User: How does this minibinder sit on its target, a DUF1566 domain-containing protein from Chlorobiaceae?

Target: MKMTIQNRLHRNCANILFASLCIAMTSTSADAAPLAVGGSFGGGKIAYILKPGDKGYDSKVQHGLVADTADLSGVYDWPDALAAAERLKKNGYSDWYLPDRNELDKLYAKKSAIGGFAKNPKKEIFYWSSSEKDPDYSWGQGFKTGKQYTTDKMSKTGHVRAVRPF

Starting binder: QRSPAEKELDREYSELFAEVMGEFAELRRLLAGGEGLSAEERAAIRAALLFIPARLIELFKAYRRRKKALRRSQ

Folding the sequences together gives this model.
Amino acid sequence: MKMTIQNRLHRNCANILFASLCIAMTSTSADAAPLAVGGSFGGGKIAYILKPGDKGYDSKVQHGLVADTADLSGVYDWPDALAAAERLKKNGYSDWYLPDRNELDKLYAKKSAIGGFAKNPKKEIFYWSSSEKDPDYSWGQGFKTGKQYTTDKMSKTGHVRAVRPF
Amino acid sequence: QRSPAEKELDREYSELFAEVMGEFAELRRLLAGGEGLSAEERAAIRAALLFIPARLIELFKAYRRRKKALRRSQ
């Protein structure tokens, strides 16, 4: 059993640990919250929970999709969008990735519950998916209109919202 | 507006991109379903996953160089 916090913490551990334990013992645990779309879980916000008939559905274990709570900083061309999402290490997870077209549409459908998406009153806001159309173009989705369309892979205009499975 | 040579180049690279994206999807499936994987196997799969975007970038660069050269020769 590793007690690394107790090994070389900032000393005075008995009083700090006792106070922290007392606070934790008097607090309602956040881990008691049920799984629901928009709820905090698995390092982000639940974007989708698999339903009977969905590929990978399991009647005993809930599976689904978690979205990061914020976009990756800036805008990307398509190969860099794939790379940036794949490299993300956040909230103890390293299995983040760029959503495909179907997954991205689930984020759009629940964008208010997930939150943190870019906004622009005058211009469409394009999010990349990992779905390719042809050597020149890849799919994404406008988050104002919800329309999915393709853009040149080298166009440095797409936002990235990383997702991960649970 | 595409010449026959451009159509053939596009077909060639569509197949190459599809191959790399298929490998990407398979590596992710292995990682997601891999309770029987050793820590070393999991690390190797993750390393391969992280290399996939670089392979796509190099394919894209090669495609655009050949397409540009082809259009200039026509």

Model: Two binder helices lie across the target. The first covers target E132 and P135 and reaches E86. The second runs past target L82, A83 and P79 toward D136. All structures and binding changes here are computed, not observed. Each trial is compared with the template, the best design so far.

User: Binder R64 forms salt bridges with target D136 and D152. Assess whether R to I at position 64 is likely to gain or lose affinity.

Model: Likely to lose a great deal. No reliable binding mode emerges, probably because isoleucine offers those aspartates no positive charge.

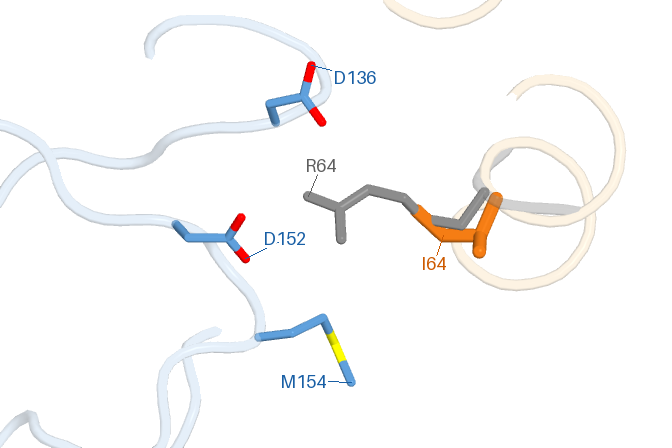
R to I at position 64 near target D136 and D152, with the old side chain gray, the new one orange and target residues blue. Each close-up shows one of several predicted models, with close polar atoms joined by dashes; the text counts only contacts that most of the models share.

User: Binder L49 grazes target E86. What happens to binding with L to H at position 49?

Model: It likely drops steeply, and the binder's placement becomes uncertain. So faint an original contact does not explain this.

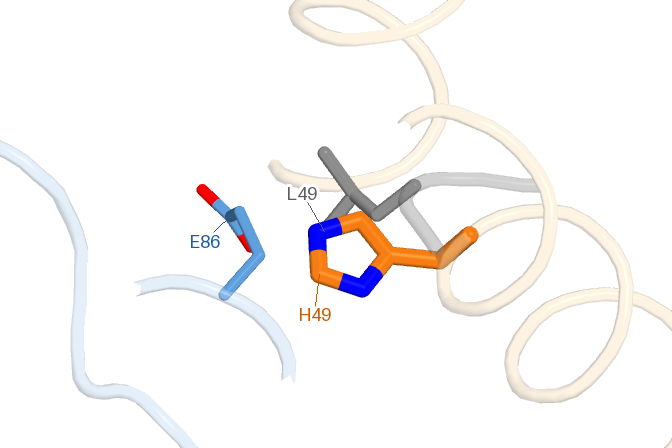
L to H at position 49, with target E86.

User: Should I expect R to Y at position 64, the partner of target D136 and D152, to leave binding intact or change it?

Model: Expect a change, much for the worse, with no dependable complex. Tyrosine can hydrogen-bond, but that apparently cannot replace the charge.

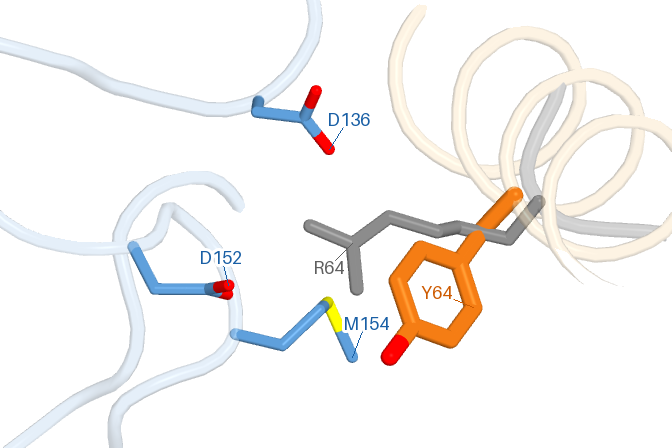
R to Y at position 64, with target D136 and D152.

User: Would L to Y at position 49, at the edge of target E86, tighten or loosen the grip?

Model: Loosen it greatly, by prediction, leaving the docking unresolved. Histidine and tyrosine both carry rigid rings, which may fit poorly here.

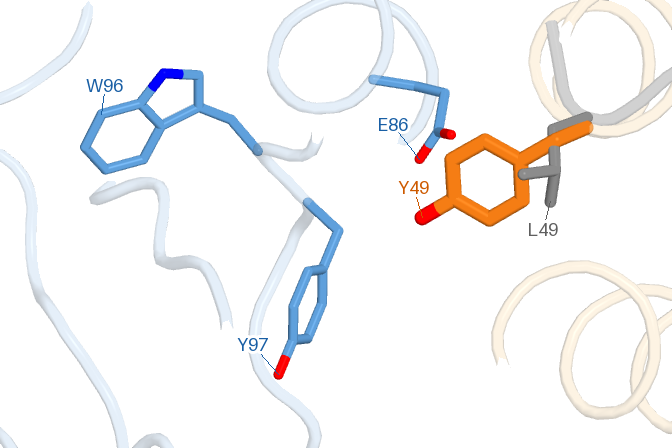
L to Y at position 49, with target E86, W96 and Y97.

User: Binder S14 touches target P135, F17 touches E132 and P135, and R64 bridges the aspartates. Tell me if S to G at position 14, F to H at position 17 and R to M at position 64 compromise binding.

Model: Yes, predicted binding is severely compromised, and no clear arrangement survives. Losing R64 could suffice, though the mutations cannot be separated.

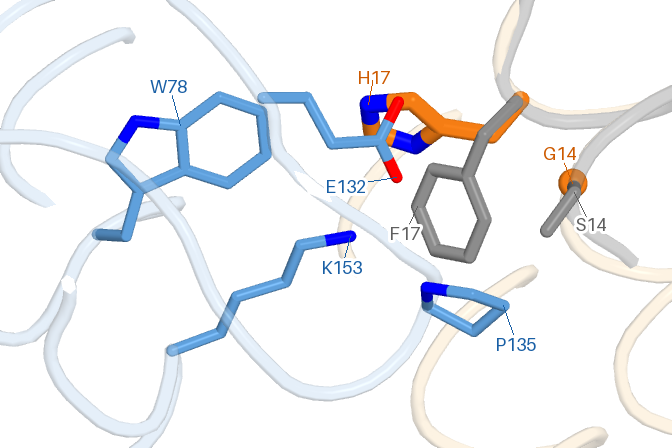
S to G at position 14 and F to H at position 17, with target E132 and P135.

User: Binder P53 rests against target L82 and A83. Is P to V at position 53 likely to gain or lose affinity?

Model: Likely to gain, and this becomes the template. V53 keeps those contacts and adds E86. The binder shifts, bringing its A32 to target P165 and its F60 to P79. Valine probably fills this greasy patch better, and removing proline may regularize the helix.

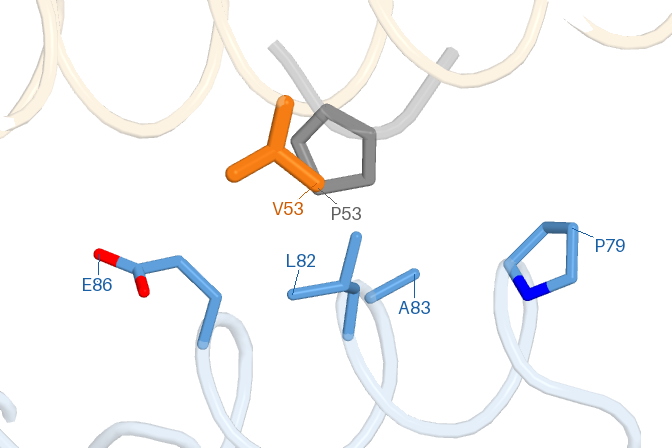
P to V at position 53, with target L82, A83 and E86.

User: Binder Y13 hydrogen-bonds to target E132 and K153 and touches P135. L50 meets E86 and R87, and F60 covers P79, K153 and M154. What happens with Y to W at position 13, L to M at position 50 and F to L at position 60?

Model: Binding likely falls sharply. M50 adds target A83, but W13 loses the hydrogen bonds and L60 retains only K153. Either loss could outweigh the gain.

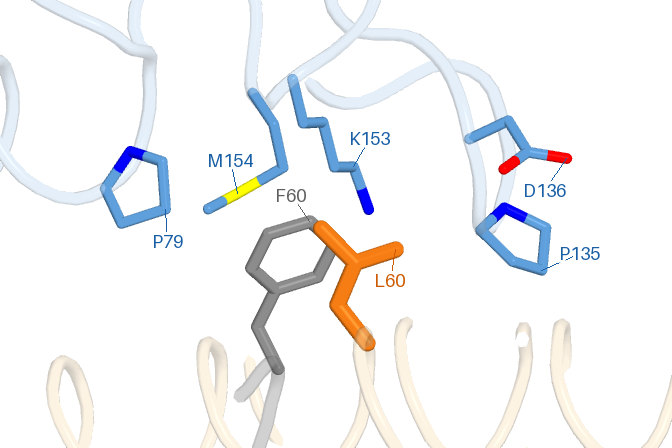
F to L at position 60, with target P79, K153 and M154.

User: Binder D10 skims target P135, V53 sits against L82, A83 and E86, and Y63 touches P135 and hydrogen-bonds to D136. Should I expect D to W at position 10, V to K at position 53 and Y to G at position 63 to change binding?

Model: Expect it to get far worse, with no trustworthy placement. Burying lysine or deleting the tyrosine ring could be costly, but neither is isolated.

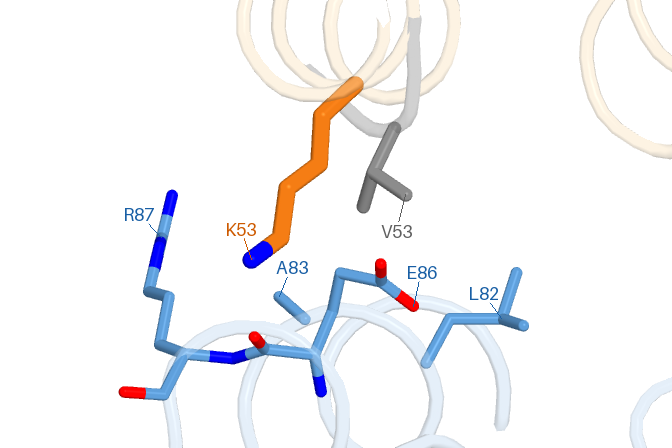
V to K at position 53, with target L82, A83 and E86.

User: Would V to N at position 53 alone, against target L82, A83 and E86, tighten or loosen the grip?

Model: Loosen it drastically, in the model, which finds no convincing complex. Asparagine is near valine in size, so its polarity is the likely problem.

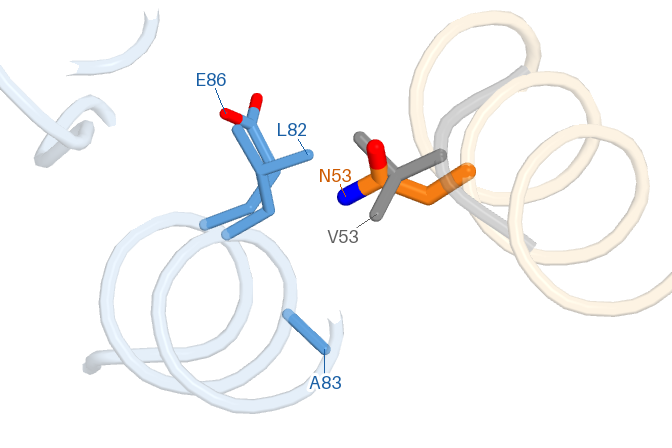
V to N at position 53, with target L82, A83 and E86.

User: Binder F17 now lies against target W78 and E132. Tell me if F to R at position 17 compromises binding.

Model: Yes, it is predicted to weaken. R17 forms a salt bridge with E132 but leaves W78. An exposed ion pair may not repay the lost aromatic packing.

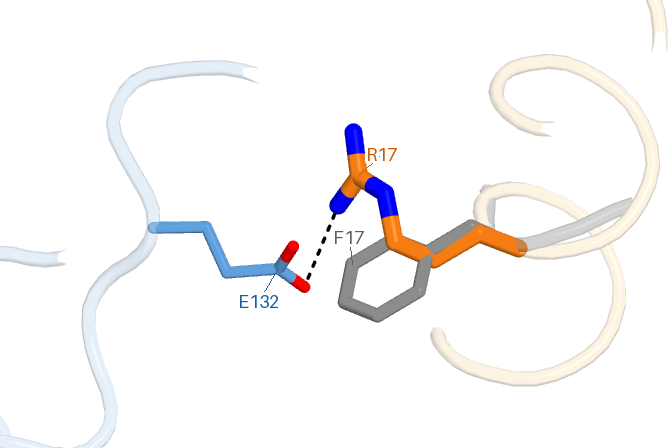
F to R at position 17, with target E132.

User: Binder D10 only brushes target P135. Assess the likely affinity of D to S at position 10.

Model: A likely gain, and the mutation is carried forward. S10 settles against P135. It also removes a negative charge that started out near target D136, which plausibly eases repulsion.

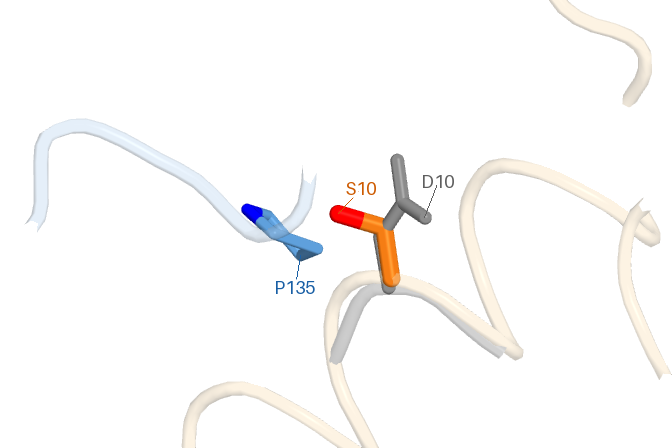
D to S at position 10, with target P135.

User: Binder L31 is marginally in contact with target D95, as L56 is with L82. What happens with L to R at position 31 and L to Y at position 56?

Model: Binding likely goes up, and both join the template. R31 forms a salt bridge with target E86 and lies along D95. Y56 meets W78 and hydrogen-bonds to E132 and K153, while binder F17 moves from W78 and E132 to P135. Both new side chains seem to find partners leucine could not, so the credit cannot be divided.

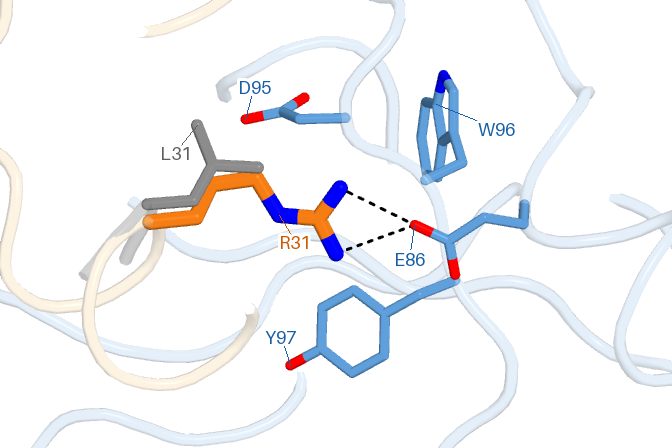
L to R at position 31, with target E86 and D95.

User: Binder F24 contacts target L82 and E86, while I52 and A62 have no lasting partner. Should I expect F to M at position 24, I to L at position 52 and A to E at position 62 to change binding?

Model: Expect a change for the better, and all three are kept. M24 only grazes E86, and L52 and E62 stay unengaged. Binder V53 shifts from target L82 to E86, and R64 releases D152. The contacts do not explain the gain.

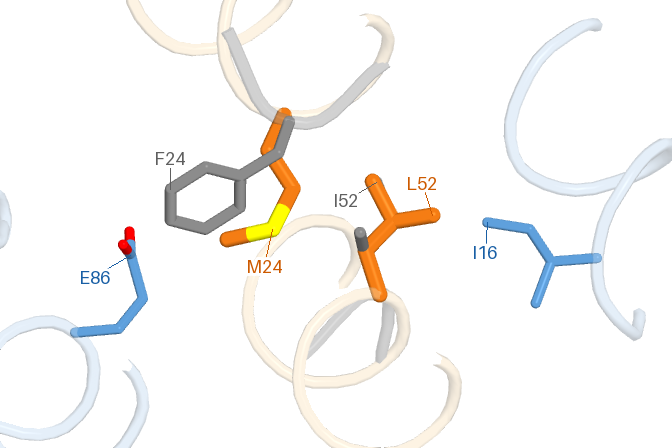
F to M at position 24 and I to L at position 52, with target I16 and E86.

User: Binder F17 rests on target P135. Would F to Y at position 17 tighten or loosen the grip?

Model: Probably loosen it. Y17 keeps P135 and adds E132, yet fares worse. As with arginine, added polarity may be unwelcome here.

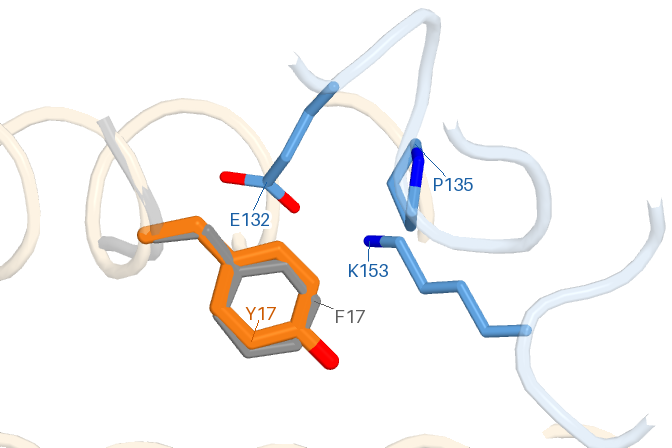
F to Y at position 17, with target E132 and P135.

User: Binder M21 touches target W78 and L82, while E26 and A43 make no stable contact. Tell me if M to F at position 21, E to L at position 26 and A to F at position 43 compromise binding.

Model: No, predicted binding is intact, and the template stays. L26 and F43 remain free, and F21 trades target L82 for E132. Binder Y56 loses its E132 hydrogen bond but gains P79 and L82. These exchanges may cancel.

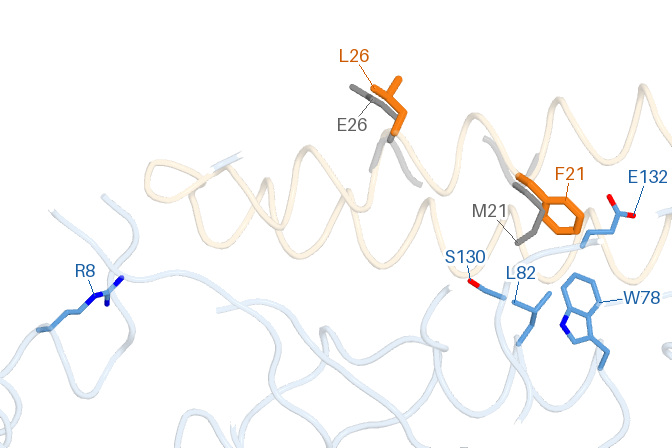
M to F at position 21 and E to L at position 26, with target W78, L82 and E132.

User: Is E to Y at position 26, which has no target partner, likely to gain or lose affinity?

Model: Likely neither, so it is not adopted. Y26 also finds no steady partner, suggesting this position lies outside the interface.

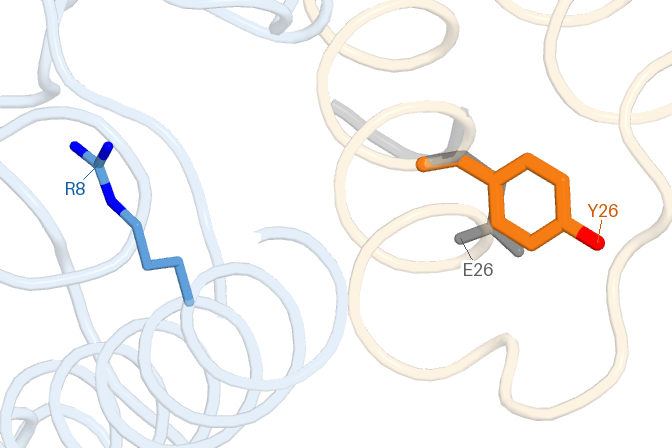
E to Y at position 26, with target R8.

User: Binder F17 touches target P135, I45 skims L9, and R46 lies along K89 and hydrogen-bonds to the R87 and S94 backbone. What happens with F to W at position 17, I to K at position 45 and R to Q at position 46?

Model: Binding likely goes far down. W17 adds target E132 and D134, but binder M21 loses W78 and L82. K45 has no stable contact, and Q46 swaps arginine's backbone bonds for bonding to the E86 backbone. The bulkier ring or the lost anchor could be responsible.

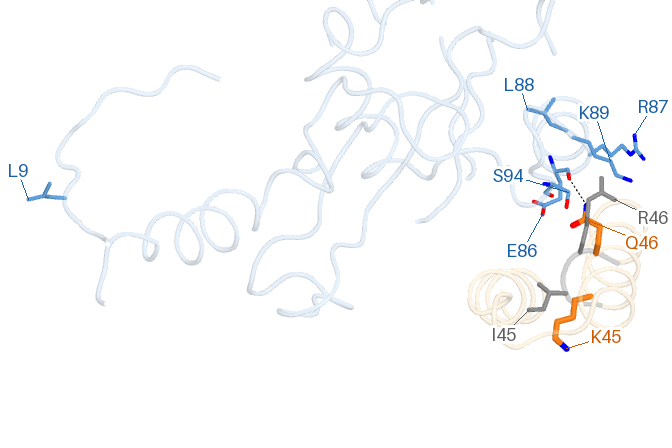
I to K at position 45 and R to Q at position 46, with target L9, R87 and S94.

User: Binder S38, in the loop, has no regular partner, and E41 brushes target L9. Should I expect S to T at position 38 and E to R at position 41 to change binding?

Model: Expect it to stay about the same, leaving the template in place. Neither new residue holds onto the target, which probably explains why.

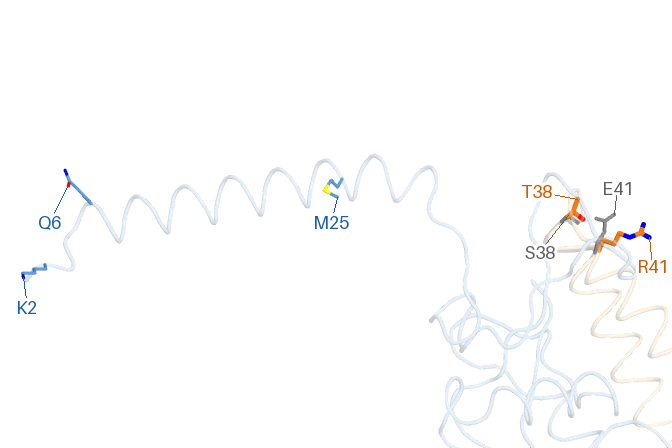
S to T at position 38 and E to R at position 41, with target K2, Q6 and M25.

User: Which design is best overall, and what does this target want?

Model: The best carries S10, M24, R31, L52, V53, Y56 and E62, and is predicted to bind far better than the start.

Final binder: QRSPAEKELSREYSELFAEVMGEMAELRRLRAGGEGLSAEERAAIRAALLFLVARYIELFKEYRRRKKALRRSQ

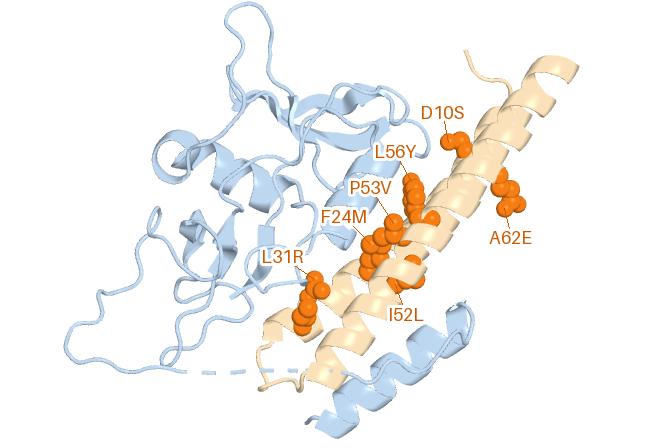
The final complex, with the target pale blue, the binder pale orange and changed side chains as orange spheres.

The predictions favor positive binder residues facing the target's acids: R64 and K67 at D136, and R28 and R31 at E86. Between these they favor nonpolar packing, with V53 against target A83, M21 against W78 and L82, F60 over P79 and M154, and F17 on P135. Binder Y56 and Y63 combine packing with hydrogen bonds, and R46 holds the target's backbone, though these were only changed alongside other positions.

The predictions disfavor losing the charge at binder position 64, rings at 49, polar side chains at 53 and replacing F17, and they prefer serine to aspartate at 10. Mutations at peripheral positions 26, 38 and 41 appear to matter little.